Q: The target is a DUF3106 domain-containing protein from Pseudomonadaceae, possibly just one domain of it: MSAWNLALRPADERQAMEDEKARLFEFWQLNLDRAKAEAAKILSEKDRRKSKWKDWAHEQIAALSPPEYQEMVRREIER

The starting design is a 69-residue minibinder: MSEEEEKEEAERRLMELGSRLIEAVREGDDEEARRLIDEMKRILSKHPRSFFPPAYDFVEEEDARLRAQ

Computed backbone of the complex, before any changes:
């Protein structure tokens, strides 16, 4: 058995000790432009779909993944 | 400046400050991290929490970590 598995360096842990909140913030940074583009696409259907748009948009948003991205798109639409 | 333009500007500024905060935390530069936290809190205080939830959560956790030292 190789000892290097047991001697994994603390530097790995320090960088991986980004808490979940830092990872979520980085996710938002990386995906904000994409979420804005998705929101704009959904909003662009508003005139064509008229009163049906709201239910249709909720369905489009609900199909998005992961949940963090779905929330980003929902937020952009509701701004 | 419109309300929407103010929100977009705040988003861009928070993204820039957040990148610097992440780096400061990784490098252990607590003085820089505290300065960045203070600036981000000033921006975030002008908006509801729903404005940028991950920014609020991240800043609050880092602020608490530094205070616990």

Where do they meet?

A: On a mostly helical face of the target, where Phe25, Trp28 and Leu32 offer hydrophobic surface among polar residues such as Lys21, Glu26, Gln29, Lys36 and Arg79. The binder mainly uses its first and third helices and the loop before the third. All structures and outcomes here are computed, so experiments might show something different.

Q: Is binding impaired by the binder mutation p.Glu61Asp?

A: No, it's predicted to be preserved. In the third helix, Glu61 forms a salt bridge with target Lys21 but lies against the like-charged target Asp19. The shorter aspartate keeps the bridge and withdraws from Asp19, perhaps trading lost packing for less repulsion. The starting design remains the current lead.

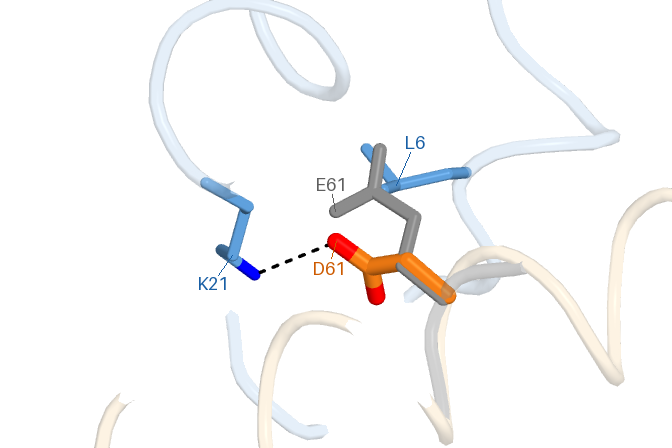
The p.Glu61Asp site, with the old binder laid onto the new pose, the old side chain gray, the new one orange, and target Leu6 and Lys21 blue. Each close-up shows one of several predicted models, with close polar atoms joined by dashes; the text goes by what most predictions agree on, which may be fewer bonds.

Q: What would you expect p.Glu11Asp to do to the strength of binding, if anything?

A: Probably nothing, so it isn't kept. At this first-helix position, either acid touches target Leu32, pairs with Lys36 and Arg79, and sits near Glu76. Neighbouring contacts shift: binder Glu8 gains a salt bridge to target Lys36, while binder Glu4 loses its own to Arg79. With the charge retained, a shorter side chain seems acceptable.

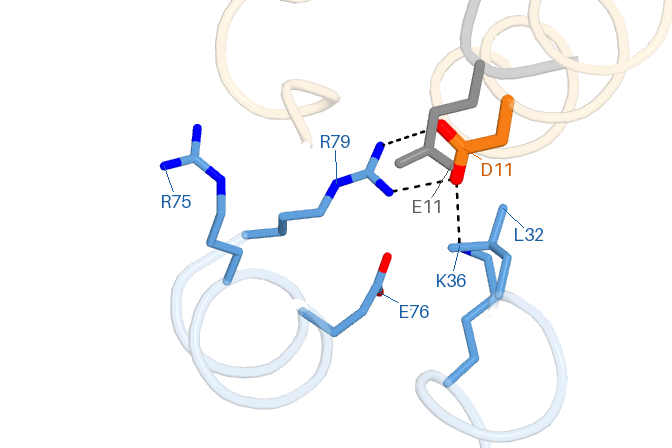
The p.Glu11Asp site with target Leu32, Lys36, Glu76 and Arg79.

Q: For the p.Phe58Trp candidate, what is the direction of any change in binding?

A: No real change is predicted, and the current lead stays. Tryptophan rests on target Lys21, Ala22 and Phe25 just as phenylalanine does. This third-helix position apparently has room for a larger aromatic ring but gains nothing from it.

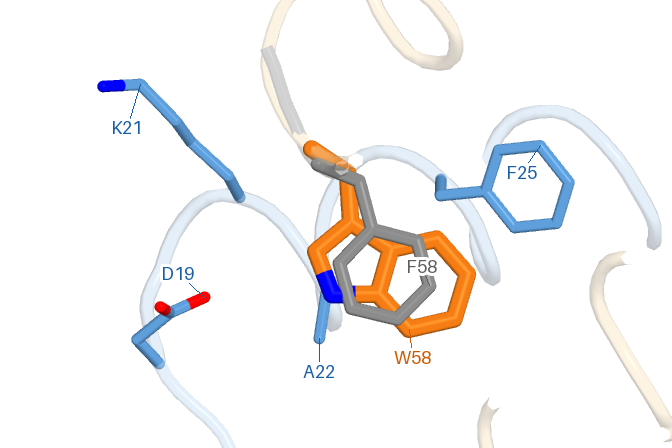
The p.Phe58Trp site with target Lys21, Ala22 and Phe25.

Q: Does binding get worse or better with p.Gly18Asp + p.Phe58Ser?

A: Worse, according to the prediction. The binder cannot be placed reliably, so its new contacts are unknown. Serine removes the ring that covers target Lys21, Ala22 and Phe25, while aspartate adds charge where first-helix Gly18 grazes target Phe25 and Gln29. Either could be responsible, and neither is kept.

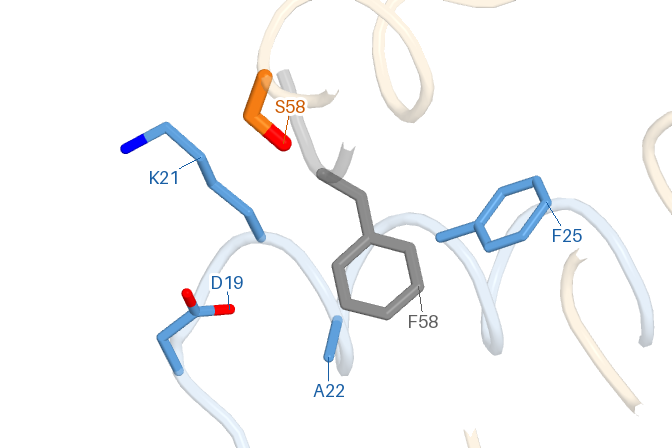
The p.Phe58Ser site, with the candidate laid onto the earlier pose beside target Lys21, Ala22 and Phe25.

Q: Would p.Arg26Trp help or hurt the interaction?

A: Neither, really, in the model. Arg26, in the binder's first helix, forms a salt bridge with target Glu26, whereas tryptophan finds no lasting partner. That bridge looks dispensable, but with nothing gained, arginine stays.

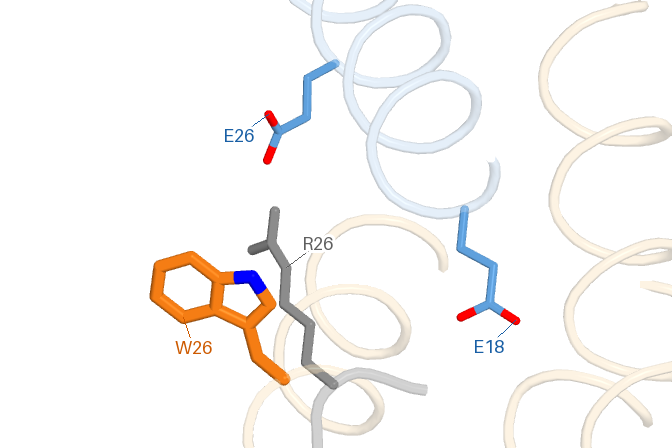
The p.Arg26Trp site with target Glu18 and Glu26.

Q: Does p.Phe52Lys + p.Ala55Ser strengthen the binder's hold?

A: No, predicted binding gets weaker, and no dependable complex emerges. In the current lead, loop residue Phe52 lies against target Phe25 and Trp28, and third-helix Ala55 against Phe25. Charged and polar replacements plausibly suit those rings poorly, though their effects can't be separated. Both are dropped.

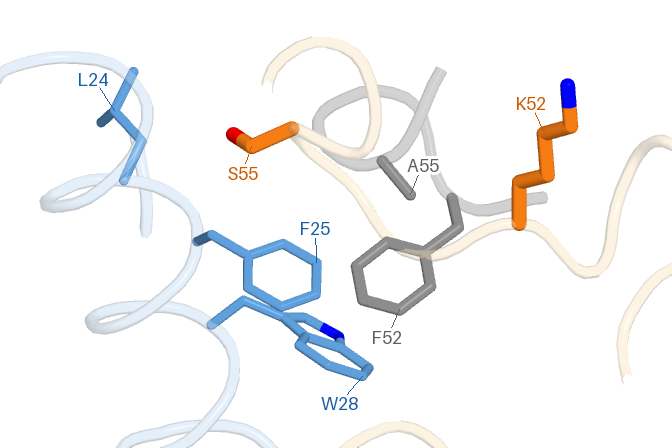
The p.Phe52Lys + p.Ala55Ser sites with target Leu24, Phe25 and Trp28.

Q: Is binding impaired by p.Ser50Tyr + p.Pro54Gln?

A: Not at all; it's predicted to be enhanced. In the loop, Ser50 only brushes target Arg75, while Tyr50 makes a backbone hydrogen bond with it. In the third helix, Gln54 keeps proline's contact with target Trp28 but loses Phe25. Binder Glu11 and Met15 also reach Trp28, and binder Ile22 reaches Phe25, suggesting that the first helix settles more snugly. Neither mutation can be credited alone, and both enter the current lead.

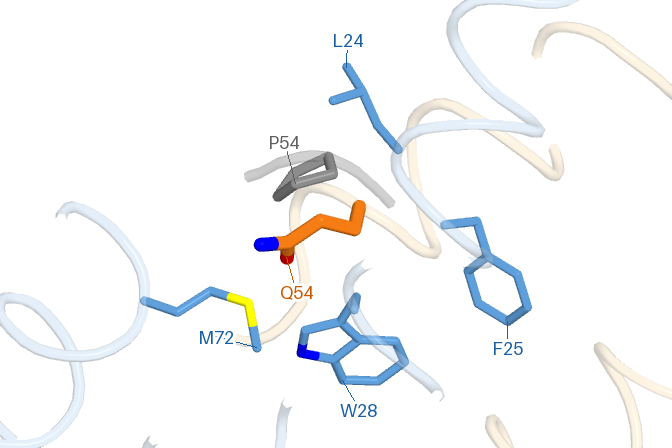
The p.Pro54Gln site with target Leu24, Phe25, Trp28 and Met72.

Q: What would you expect from p.Met15Ala + p.Gln54Pro?

A: Probably weaker binding, by the prediction. First-helix Met15 spans target Trp28, Gln29 and Leu32; alanine retains only the packing and backbone hydrogen bond with Gln29. The restored Pro54 meets target Leu24 rather than Trp28. Thinner coverage of Trp28 may be the cost, though both positions share in it. The current lead keeps Met15 and Gln54.

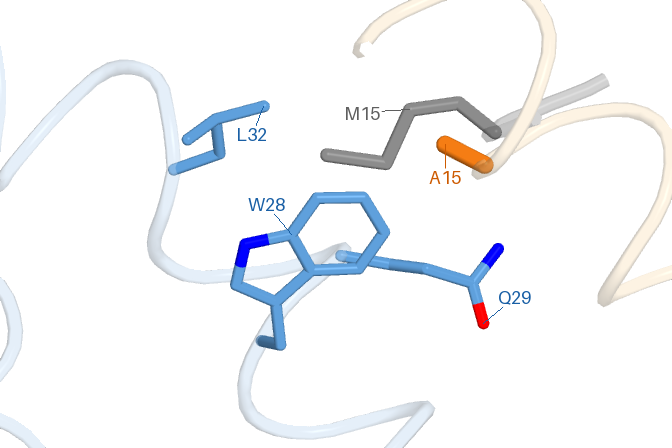
The p.Met15Ala site with target Trp28, Gln29 and Leu32.

Q: For p.Glu11Trp, which way does binding move, if at all?

A: Sharply downward in the model, leaving no trustworthy bound arrangement. Binder Glu11 lies along target Trp28 and Leu32 and pairs with Lys36. Since aspartate is tolerated in the starting design, the likely trouble is lost negative charge, added bulk or both. Glutamate stays.

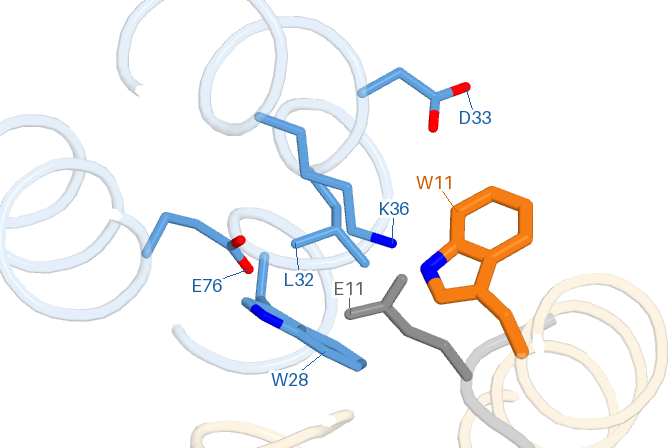
The p.Glu11Trp site with target Trp28, Leu32, Lys36 and Glu76.

Q: Does binding get worse or better with p.Phe52His?

A: Worse is the prediction, so it isn't adopted. Histidine still touches target Trp28, as phenylalanine does, but binder Gln54 slips from Trp28 to target Leu24, and binder Ile22 leaves target Phe25. The smaller, more polar ring may unsettle packing beyond its own loop.

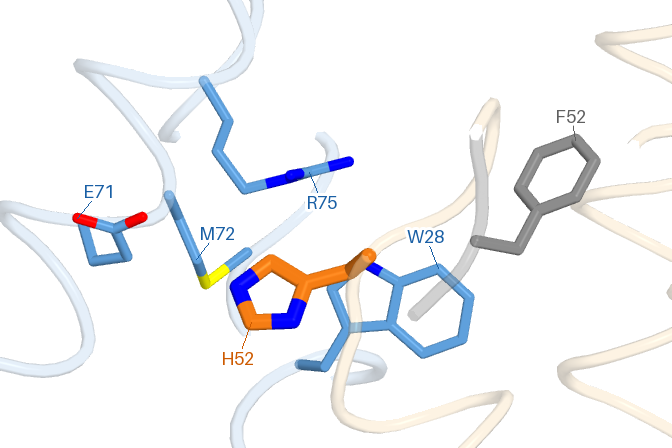
The p.Phe52His site with target Trp28, Glu71, Met72 and Arg75.

Q: Would p.Leu14Phe help or hurt?

A: It's expected to hurt badly, and is discarded. First-helix Leu14 only skims target Phe25 and Trp28, and the candidate has no reliable placement to inspect. A rigid, larger ring might crowd the interface or the binder's own core, but the contacts don't settle the cause.

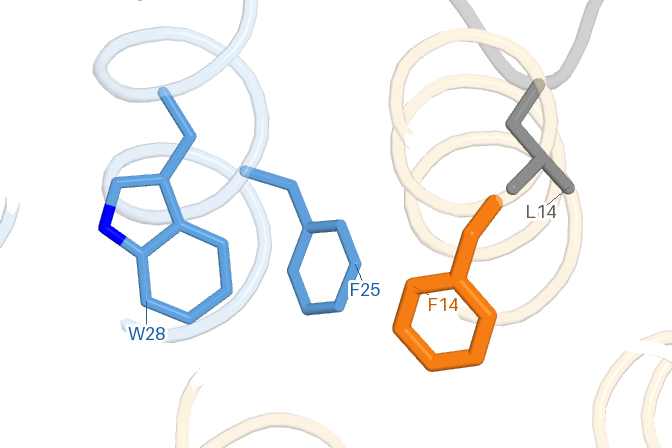
The p.Leu14Phe site with target Phe25 and Trp28.

Q: Does p.Ala55Lys + p.Glu61Tyr strengthen the hold on the target?

A: No, computed binding gets far weaker, and how the two would dock is uncertain. Lysine puts a long, charged chain where binder Ala55 meets target Phe25. Tyrosine replaces an acid that rests on target Lys21, near Glu18. A poor fit against Phe25 is plausible, but neither mutation is isolated. The current lead is unchanged.

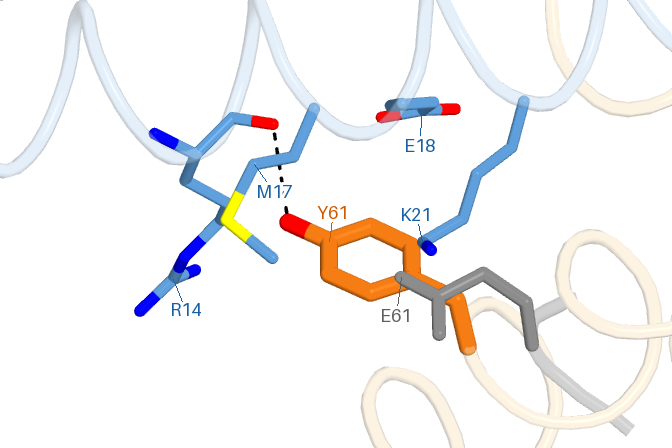
The p.Glu61Tyr site with target Arg14, Met17, Glu18 and Lys21.

Q: Is binding impaired by p.Glu4Met?

A: No, it's preserved in the prediction. Glu4, early in the first helix, forms a salt bridge with target Arg79, which methionine hardly reaches. Exposed ion pairs often contribute little because water competes for them, and that may apply here. The mutation isn't carried forward.

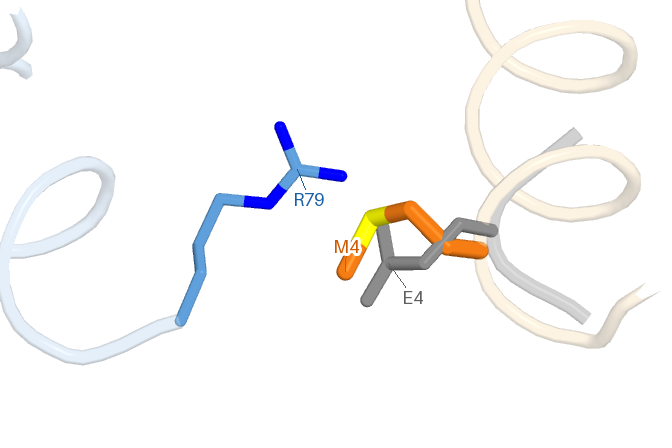
The p.Glu4Met site with target Arg79.

Q: What would you expect p.Ala55Pro to do to binding?

A: Probably strengthen it, the model says. Alanine contacts only target Phe25, whereas proline touches Trp28 too. Proline is compact, nonpolar and often comfortable near a helix's start, so it may both fill this space and shape the preceding loop. There, binder Tyr50 gains packing against target Arg75 and a hydrogen bond to Glu78, and binder Phe51 meets target Arg79. Although binder Asp57 loses its salt bridge to target Lys21, this becomes the current lead.

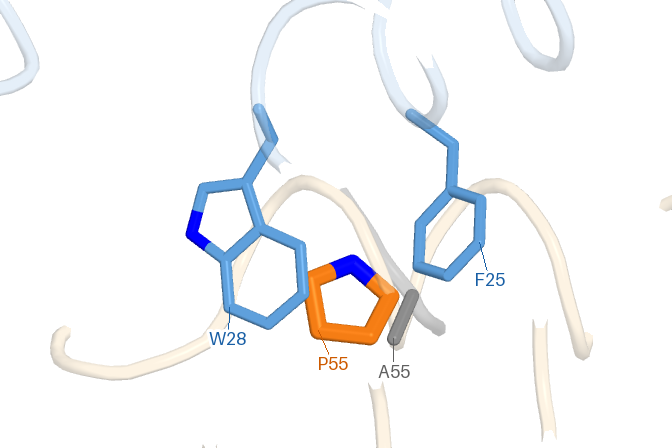
The p.Ala55Pro site with target Phe25 and Trp28.

Q: For p.Phe52Pro, indicate the direction of any change.

A: Downward: predicted binding deteriorates greatly. Phe52 has no persistent target contact in the current lead, while proline touches target Trp28 and Arg75, so the local contacts don't explain it. Elsewhere, binder Glu11 loses a salt bridge to target Arg79, and binder Tyr50 shifts from Arg75 to Arg79. Proline may reshape the loop unfavorably, and Phe52 stays.

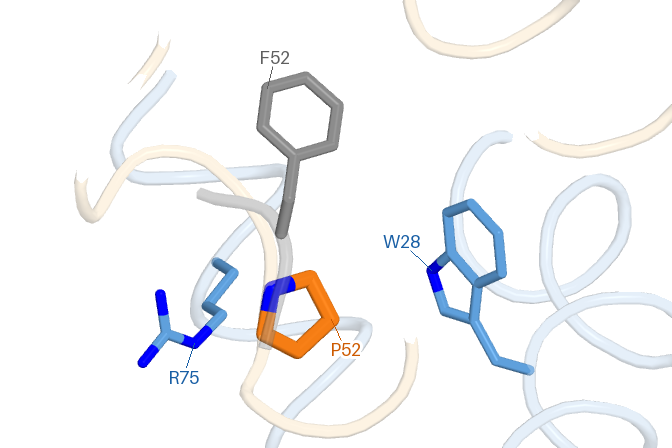
The p.Phe52Pro site with target Trp28 and Arg75, the old binder laid onto the new pose.

Q: Does binding get worse or better with p.Phe58Asn + p.Glu61Asp?

A: Much worse, as modelled, with no credible docking. Binder Phe58 covers target Ala22 and Phe25, and binder Glu61 leans on target Lys21. Because p.Glu61Asp alone is neutral in the starting design, suspicion falls on losing the aromatic ring, though the background now differs. Both are rejected.

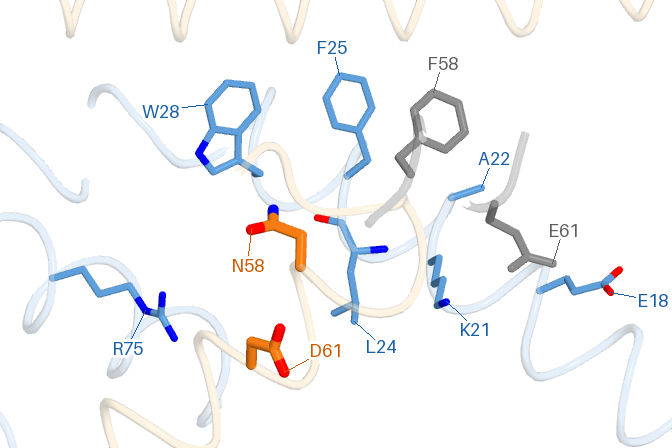
The p.Phe58Asn + p.Glu61Asp candidate laid onto the earlier pose, with target Glu18, Lys21, Ala22 and Phe25.

Q: Would p.Glu62Val help or hurt the interaction?

A: It's predicted to help, and it joins the current lead. Third-helix Glu62 has no stable partner, while valine nestles against target Glu18. Binder Arg65 also reaches Glu18, binder Arg26 regains its bridge to target Glu26, and second-helix Met40 meets target Phe25, although binder Tyr50 loses contacts. Removing a negative charge may let the third helix approach an acidic patch.

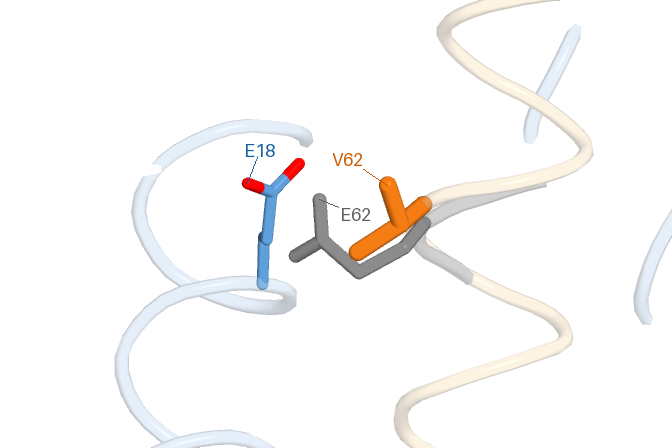
The p.Glu62Val site with target Glu18, the old binder laid onto the new pose.

Q: Does p.Phe58Arg strengthen the binder's hold?

A: No, binding is expected to weaken, so phenylalanine stays. Arginine keeps contact with target Ala22 and Phe25 but not Lys21, and binder Glu61 loses its salt bridge to that lysine. A positive charge probably suits Lys21 poorly. A preference for an aromatic ring would also fit the tryptophan, serine and asparagine candidates.

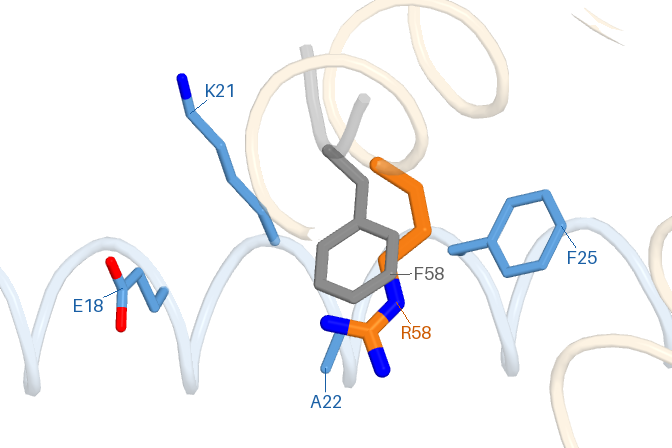
The p.Phe58Arg site with target Glu18, Lys21, Ala22 and Phe25.

Q: Is binding impaired by p.Tyr50Ala + p.Phe52Pro?

A: Yes, it's predicted to be impaired, and the pair is set aside. Binder position 50 only grazes target Arg75 with either side chain. Pro52 lies against target Trp28 and Arg75, where Phe52 just brushes Trp28, but binder Pro53 loses its contact with Arg75. Proline's earlier result makes it the likelier cause; alanine's part is unresolved.

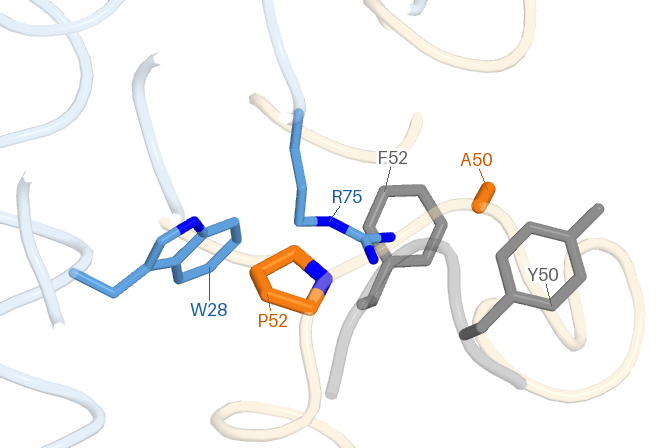
The p.Tyr50Ala + p.Phe52Pro sites with target Trp28 and Arg75, the old binder laid onto the new pose.

Q: Which design comes out best overall?

A: The one carrying p.Ser50Tyr + p.Pro54Gln + p.Ala55Pro + p.Glu62Val, which has a confidently modelled interface and far better predicted binding than the start. Its sequence is: MSEEEEKEEAERRLMELGSRLIEAVREGDDEEARRLIDEMKRILSKHPRYFFPQPYDFVEEVDARLRAQ

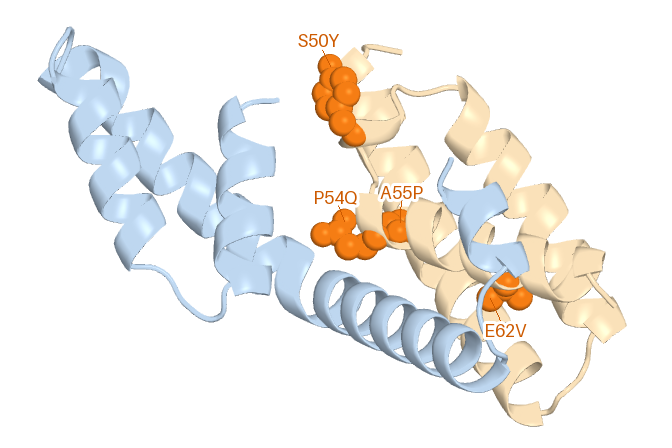
The final complex, with the target pale blue, the binder pale orange, and side chains that differ from the start as orange spheres.

Q: What does this target want from a binder?

A: The predictions favor close, mostly nonpolar coverage of target Phe25 and Trp28, supplied by binder Met15, Ile22, Met40, Gln54, Pro55 and Phe58. On the binder, that means a compact proline at 55, an aromatic ring at 58, and probably a long hydrophobic chain at 15. Tyr50 and Gln54 are supported as a pair. Around this center, the predictions favor an acid at 11, facing target Lys36, and valine over glutamate at 62, beside target Glu18. The salt bridges from binder Glu4 and Arg26 each appear optional.

They disfavor extra aromatic bulk at binder positions 11 and 14, arginine at 58 and, on evidence from paired mutations, small polar residues at 58 or serine and lysine at 55. They also favor keeping Phe52, even though it hardly touches the target in the final complex: a replacement can make more contacts and still weaken predicted binding.